The target was a sporulation protein from Bacillaceae, possibly a single domain of it.

Target sequence: MILRKYMSILGIGSAQIDLILNKEEFSPGECVKGYFLIKGGVIEQQLKRIDCDLVAADLSAGSEGVLETANILTSKQIQADEQNRIDFVFRLPLNLTESNEERSYFFNTRLVFDEGVISKDQDFITVVKGD

Starting minibinder sequence: DDVDPDREFDSVDELIAYVRARARTQDQYLAAFELIARYADRTDEAARLIAVFYELIGRAAEFRIEAGVYPDEDGNIYFVVQSRREQ

Here is the predicted structure of the unmutated complex.
């Protein structure tokens, strides 16, 4: 019991997050839809927030930039071994450049608890021309 | 002054007065939203907190913040804030 609490403070056996999207290709200005799947760890943890960054990466320049962030703010307590779903909707910027060999887009997701322990996930998407 | 997202409050009235008085910048508004969300499931006055949330969203219009309030599967509420990060 107390050992399991210490392991969670160090991030061992902490709750995990996965972003599940309904598709892989999206157009500029489109609402990306899906859900977060949160799998409880070895002890209960107090969720502080979920942060989800839309990141644009320029592979030729070796640079990345966060375009927009969604913050999901809740006081939900995640029970041990519990599975939870939270709906995700994110409107893509209207002026996104199409994905190509040198430009990619992804969501970086952070699950933040009161203890400060962070669980992370990364999900790539393809931005296609809106026609 | 700043908005401390970890501050504890004795009442919803105290929380509302605090966020109304202090939120000015984008980061201060985001901290205020965290405070509101933390208390929304801990009080029978959630309707007042939702009202203040949207009041602050209106005050923060210059920061192009999109927002919503939703029920989770247990009937609790959560708040979603989407904001631009480009400078």
């Amino acid at each position: 019991m107390i050992l399991r609490k210490y392991m969670s403070i160090l991030g061992i056996g902490s709750a995990q997050i996965d972003l599940i999207l309904n598709k892989e290709e999206f157009s500029p200005g489109e609402c990306v839809k899906g859900y977060f799947l949160i799998k409880g760890g070895v002890i209960e943890q107090q969720l502080k927030r979920i942060d989800c960054d839309l990141v644009a990466a320029d592979l030729s320049a070796g640079s990345e930039g966060v375009l927009e962030t969604a913050n999901i703010l809740t006081s939900k307590q995640i029970q041990a071994d519990e599975q939870n779903r939270i709906d995700f909707v994110f409107r893509l910027p209207l002026n996104l450049t199409e994905s190509n060999e040198e430009r990619s887009y992804f969501f970086n997701t952070r699950l933040v608890f009161d203890e400060g322990v962070i669980s992370k996930d990364q999900d790539f998407i393809t931005v296609v021309k809106g026609d | 002054d700043d908005v401390d997202p970890d501050r504890e409050f004795d009442s919803v009235d105290e929380l509302i007065a605090y966020v109304r008085a202090r939120a000015r910048t984008q980061d201060q508004y985001l901290a205020a939203f965290e405070l509101i969300a933390r208390y929304a499931d801990r009080t029978d006055e959630a309707a007042r907190l939702i009202a203040v949330f949207y009041e602050l969203i209106g005050r923060a219009a210059e920061f192009r913040i999109e927002a919503g309030v939703y029920p989770d599967e247990d009937g609790n509420i959560y708040f979603v804030v989407q904001s631009r990060r480009e400078q």

Every structure and binding outcome here was predicted by a model, and none was measured in an experiment.

The first mutant changed S to D at position 83 of the binder, and the prediction was a large loss of binding. In the starting design, S83 sat in the second strand and made a backbone hydrogen bond with target T69. With aspartate there, the binder could not be placed on the target with confidence, so there were no new contacts to interpret. The starting design remained the template, the best design so far and the basis for the next change.

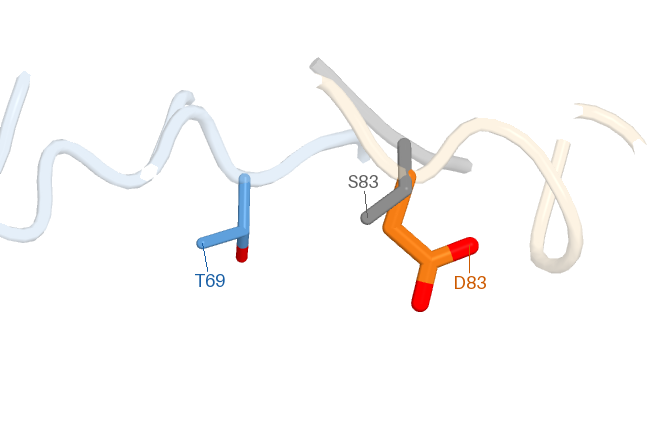
S to D at binder position 83 beside target T69, with the old side chain gray, the new one orange and the target blue. These views use one predicted model apiece and draw its polar contacts as dashes; the text follows the consensus of the predictions, so the two can differ.

Next to the template, the mutant with R to Y at position 85 was predicted to bind worse. Binder R85, in the loop after the second strand, rested against target V66, E68 and T69 and made a backbone hydrogen bond with target L67. Tyrosine kept all of these, so the contacts did not explain the loss.

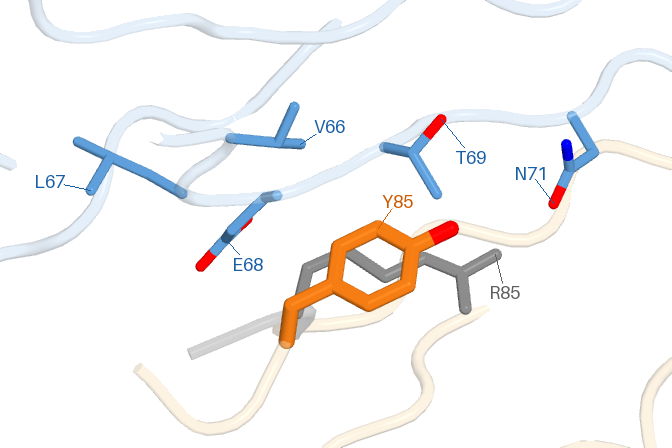
R to Y at position 85, with target V66, L67, E68, T69 and N71.

Predicted binding worsened with F to V at position 79. This second-strand residue kept its backbone hydrogen bond with target L73, and valine also packed against that leucine. Elsewhere, binder E34 lost its salt bridge to target R49, and binder R85 traded packing on target E68 for L67, while binder R84 met E68. Valine generally suits strands, so the cost may have come from removing the bulk of the aromatic ring.

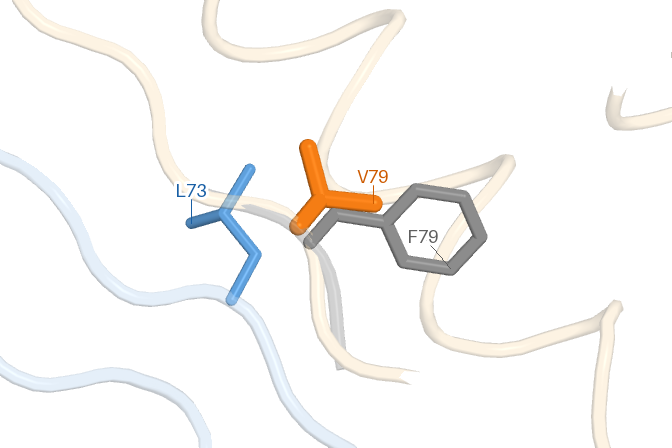
F to V at position 79, with target L73.

Another mutant carried S to L at position 83, and the prediction was much weaker binding. The backbone at this position now bonded to target N71 instead of T69, suggesting that the paired strands had slipped. Binder E73 lost its hydrogen bond to the backbone of target R85, and binder Y78 and R85 came away from target T74 and E68, respectively. Leucine may have been too bulky for the space serine occupied.

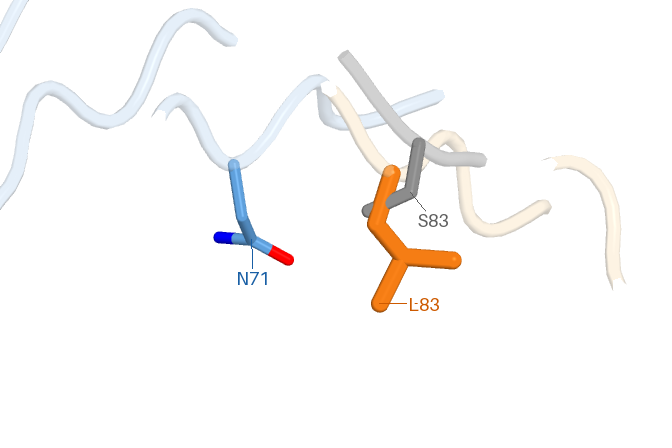
S to L at position 83 near target N71, with the old binder laid onto the new pose.

Compared with the template, the mutant with V to I at position 3 bound about equally well in the model. Neither side chain made lasting contact with the target from this loop. Binder R85 gained packing on target L67, and binder E73 lost its bond to the target backbone, with no evident net effect. The change was not kept.

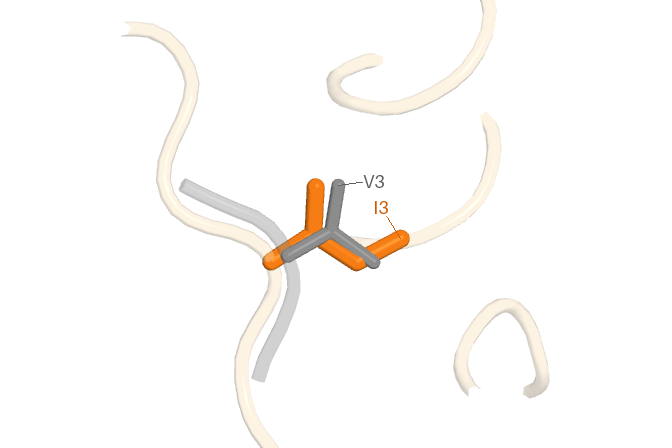
V to I at position 3, with no target residue close enough to draw.

Modelled binding improved with F to W at position 33. Both rings, on the binder's second helix, only grazed target L73. However, binder L30, about a helical turn away, now packed against that leucine, while binder Y78 lost touch with target T74. The larger ring may have helped indirectly, by adjusting how the helix lay against the target. This mutant became the template.

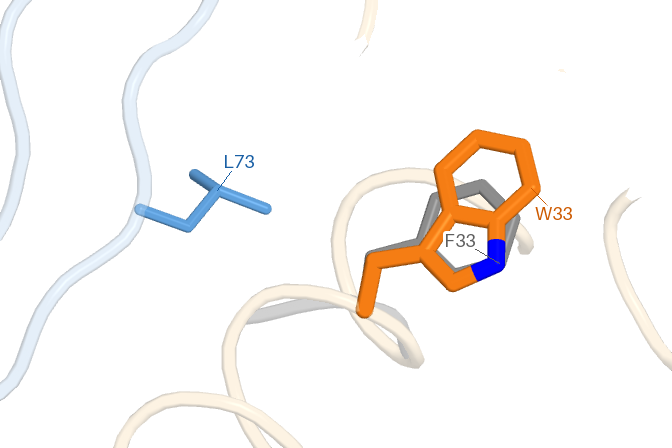
F to W at position 33, with target L73.

For E to D at position 34, the predicted result was reduced binding. Binder E34 had reached from the second helix to form a salt bridge with target R49. Aspartate merely brushed target K48 and L73, and binder L30 lost its packing on L73. Aspartate has the same charge but is one methylene shorter, which suggested that reach mattered here.

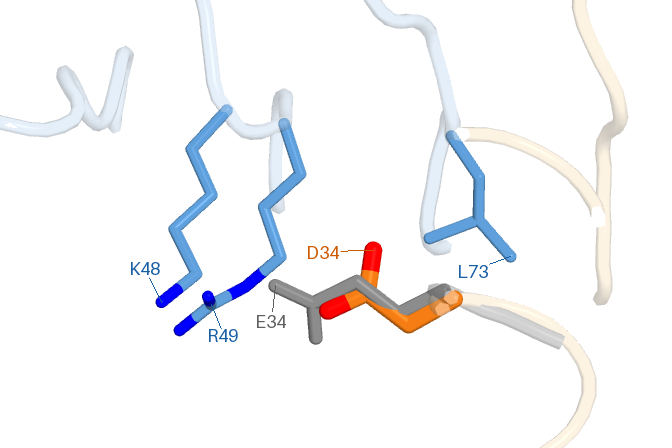
E to D at position 34, with target K48, R49 and L73.

Set against the W33 template, a mutant with S to D at position 83 was predicted to bind worse. This time the backbone hydrogen bond with target T69 survived. Binder R84 even gained a salt bridge to target E68 and a hydrogen bond to the backbone of target R91, and binder Y78 bonded to the backbone of target D87. These gains did not explain the loss; aspartate's charge, greater size or poor fit to strands may have outweighed them.

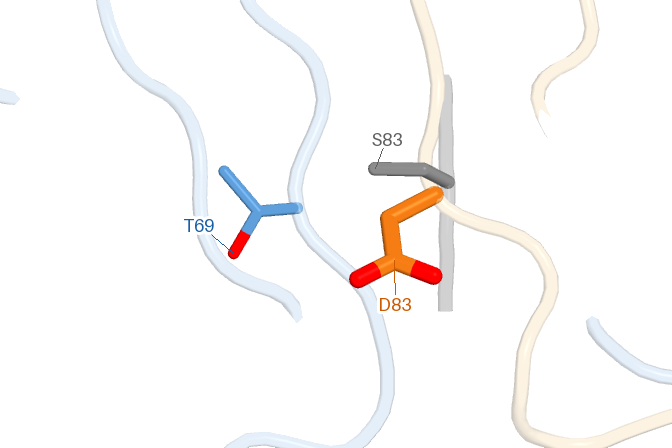
S to D at position 83, with target T69.

Computed binding held roughly steady with D to N at position 41. In this template, the binder's loop residue D41 made only glancing contact with target S75, and asparagine did the same. The two are similar in size and shape, so the negative charge appeared dispensable. The template kept D41.

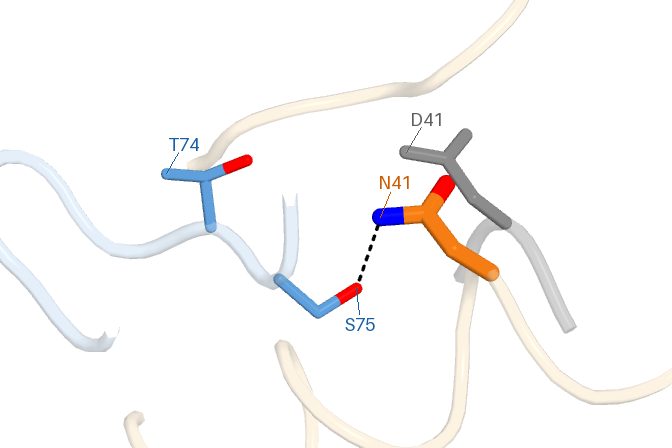
D to N at position 41, with target T74 and S75.

The next mutant had F to Y at position 79, and the prediction was a steep drop in binding. The backbone hydrogen bond with target L73 remained, and binder D41 gained a hydrogen bond to target S75, so the contacts offered no cause. Tyrosine adds only a hydroxyl, which could have been costly if it landed in a tight, nonpolar space without a partner.

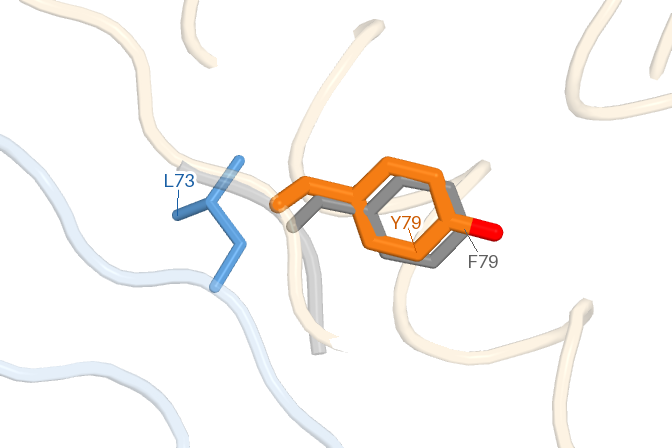
F to Y at position 79, with target L73.

Relative to the template, the mutant with V to G at position 81 was predicted to bind far worse. Glycine preserved the backbone hydrogen bond with target N71, and binder D41, N76 and Y78 gained contacts with target S75, K76 and T74, respectively. Valine's branched side chain favors an extended backbone, whereas glycine is flexible and has nothing to pack. The change probably loosened the second strand, which paired with the target.

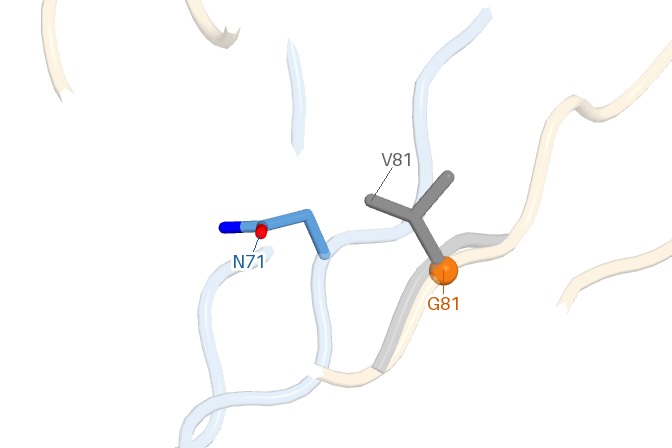
V to G at position 81, with target N71.

Predicted binding improved with R to P at position 85. Arginine had lain against target V66 and E68 and bonded to the backbone of target L67; proline, which has no backbone NH, kept only the V66 contact. Binder R84 gained a salt bridge to target E68, and binder Y78 a hydrogen bond to the backbone of target D87. Proline's ring may have steadied the loop where it left the strand. The new template carried both W33 and P85.

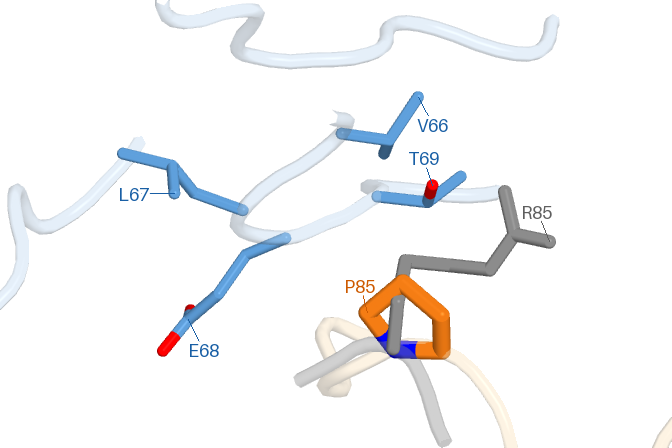
R to P at position 85, with target V66, L67, E68 and T69.

With D to E at position 41, the prediction was weaker binding. Either acid only skimmed target S75, but in the mutant binder V81 no longer packed against target N71. Since asparagine had been tolerated, the extra length of glutamate seemed the likelier problem, although its link to the lost strand contact was unclear.

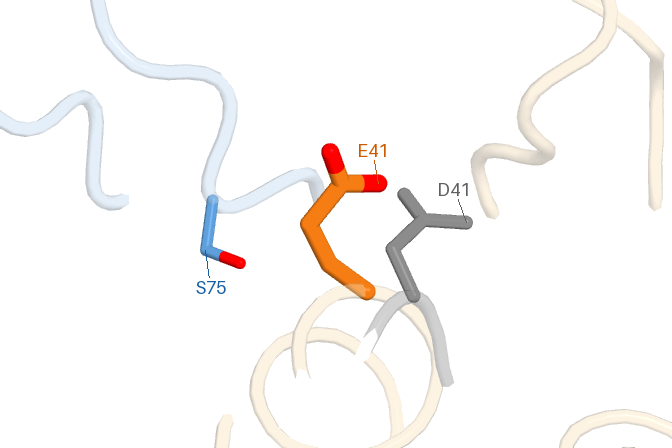
D to E at position 41, with target S75.

Beside the template, the mutant with W to F at position 33 was computed to bind about as well. Both rings again made only slight contact with target L73. Binder L30 left target N71, while binder Y78 picked up target T74. Tryptophan's earlier advantage was thus not evident with P85 present, a sign that the value of a change can depend on the surrounding sequence. W33 stayed in the template.

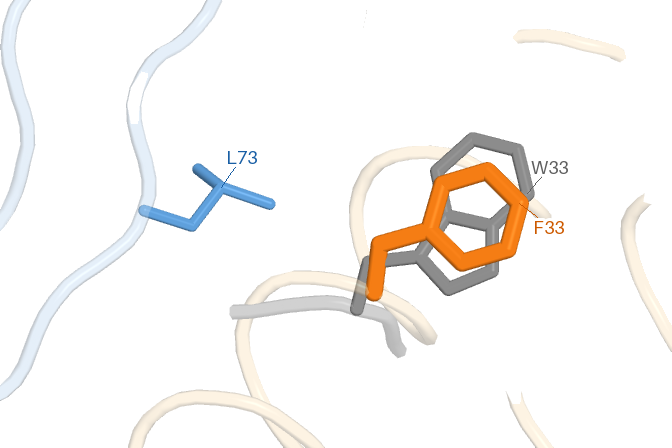
W to F at position 33, with target L73.

Modelled binding worsened sharply with S to L at position 83 in this template. The backbone still bonded to target T69, but binder R84 lost both its packing and its salt bridge with target E68, and binder P85 lifted off target V66. New contacts from binder I65 to target E68 and from binder E66 to target R91 did not compensate. Every replacement tried for serine had been larger and had fared worse, consistent with limited room.

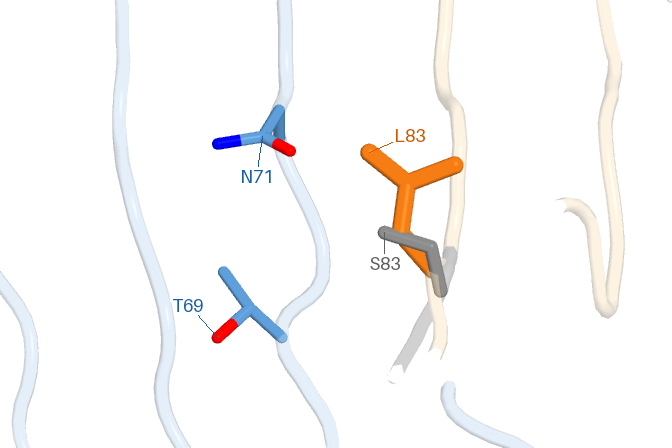
S to L at position 83, with target T69 and N71.

A further mutant changed Y to L at position 78, and the prediction was enhanced binding. From the second strand, tyrosine had contacted target I72 and I86 and bonded to the backbone of target D87. Leucine settled against target I72 and T74, and binder V80 joined it on I72. Binder D41 also gained a hydrogen bond to target S75.

There were apparent costs, as binder R84 lost its salt bridge to target E68 and binder D74 came near the similarly charged target E82. The smaller hydrophobic side chain may have outweighed these by letting the strands fit more snugly. L78 joined W33 and P85 in the template.

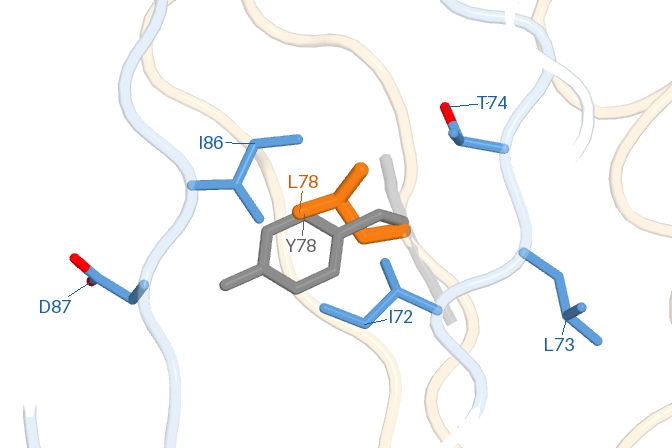
Y to L at position 78, with target I72, L73, T74, I86 and D87.

Next to the L78 template, the mutant with W to F at position 33 was predicted to bind about equally well. Either ring stayed at the fringe of target L73. Binder L30 lost its packing on target N71 and L73, and binder Q82 lost target A70, so those contacts did not appear essential here. The template again kept W33.

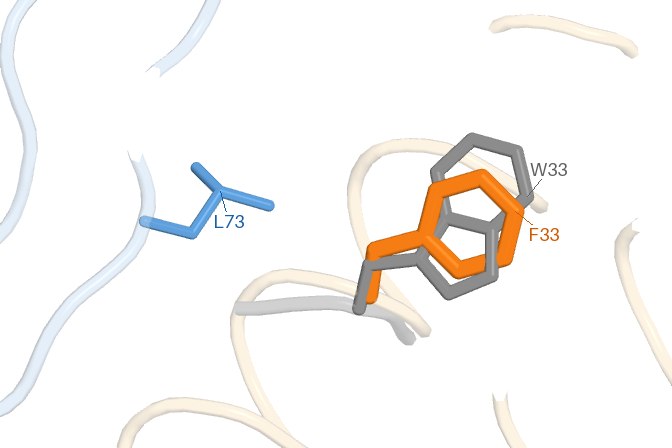
W to F at position 33, beside target L73.

Predicted binding fell a long way with F to Y at position 79 in the same template. Tyrosine kept the backbone bond with target L73 and added packing on it. Binder L78 reached target I86 and binder D74 moved clear of target E82, although binder V81 lost its packing on target N71. These mostly favorable shifts did not account for the result, but a large loss in two templates pointed to the hydroxyl itself.

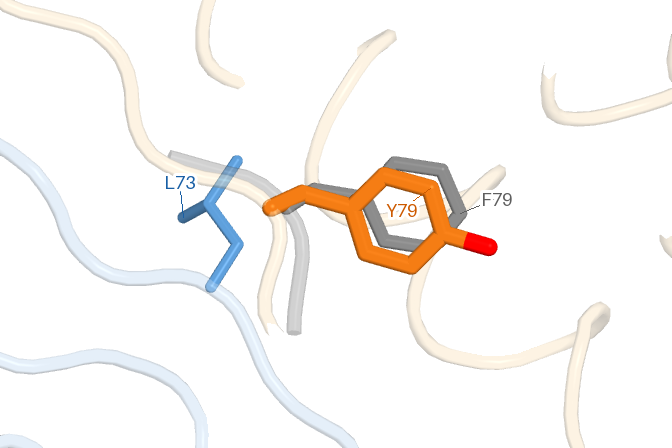
F to Y at position 79, beside target L73.

For P to Y at position 85, the model predicted reduced binding. Tyrosine retained the contact with target V66 and restored the backbone hydrogen bond with target L67. Both arginine and tyrosine made that bond yet ranked below proline, suggesting that a constrained loop was worth more than the bond. The template kept P85.

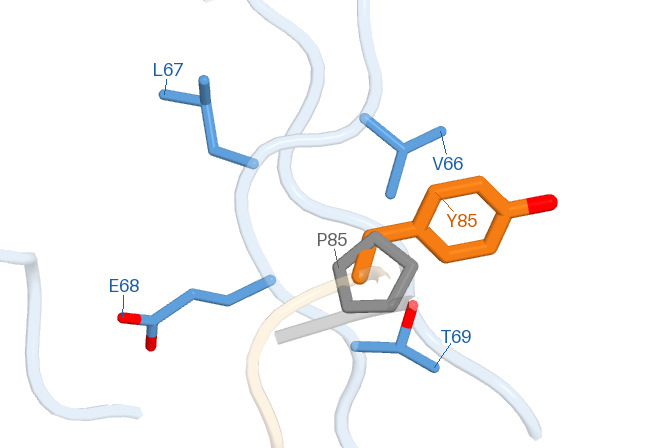
P to Y at position 85, with target V66, L67, E68 and T69.

The best design overall combined F to W at position 33, Y to L at position 78 and R to P at position 85. It was predicted to bind far better than the starting design, and its interface was modelled with confidence.

Final sequence: DDVDPDREFDSVDELIAYVRARARTQDQYLAAWELIARYADRTDEAARLIAVFYELIGRAAEFRIEAGVYPDEDGNILFVVQSRPEQ

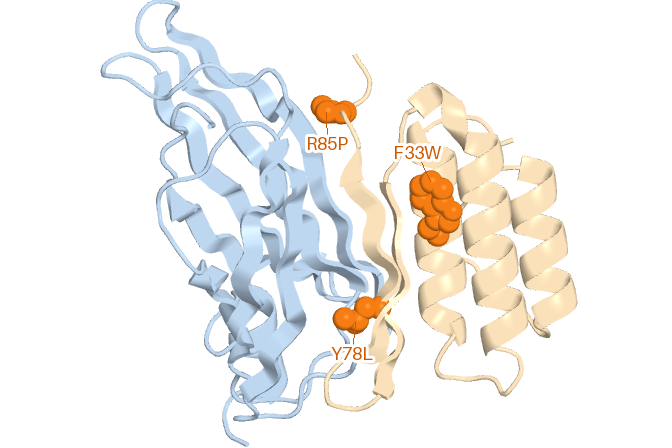
The final complex, with the target pale blue, the binder pale orange and the side chains that differ from the start as orange spheres.

Taken together, the predictions favored a binder whose second strand paired with the target, through backbone hydrogen bonds from binder F79, V81 and S83 to target L73, N71 and T69, respectively. Side chains mattered even where those bonds survived. The preferred ones were a plain aromatic ring at 79, a strand-forming valine at 81 and a small serine at 83. Leucine at binder position 78 covered target I72 together with binder V80, and proline at 85 rested on target V66. Binder Q82, never varied, hydrogen-bonded to target E68 and the backbone of target R91.

Around the strand, the favored design placed binder L30 and A37 against target L73 and kept an acid at 34 long enough to reach target R49. Further salt bridges, not tested directly, joined binder D6 to target K48, binder E66 to target R91, and binder D72 and D74 to target K76. Binder position 41 accepted aspartate or asparagine, and position 33 accepted tryptophan or phenylalanine in the later templates. The predictions argued most strongly against tyrosine at 79, glycine at 81 and leucine or aspartate at 83, and also against valine at 79, aspartate at 34, glutamate at 41 and tyrosine at 85.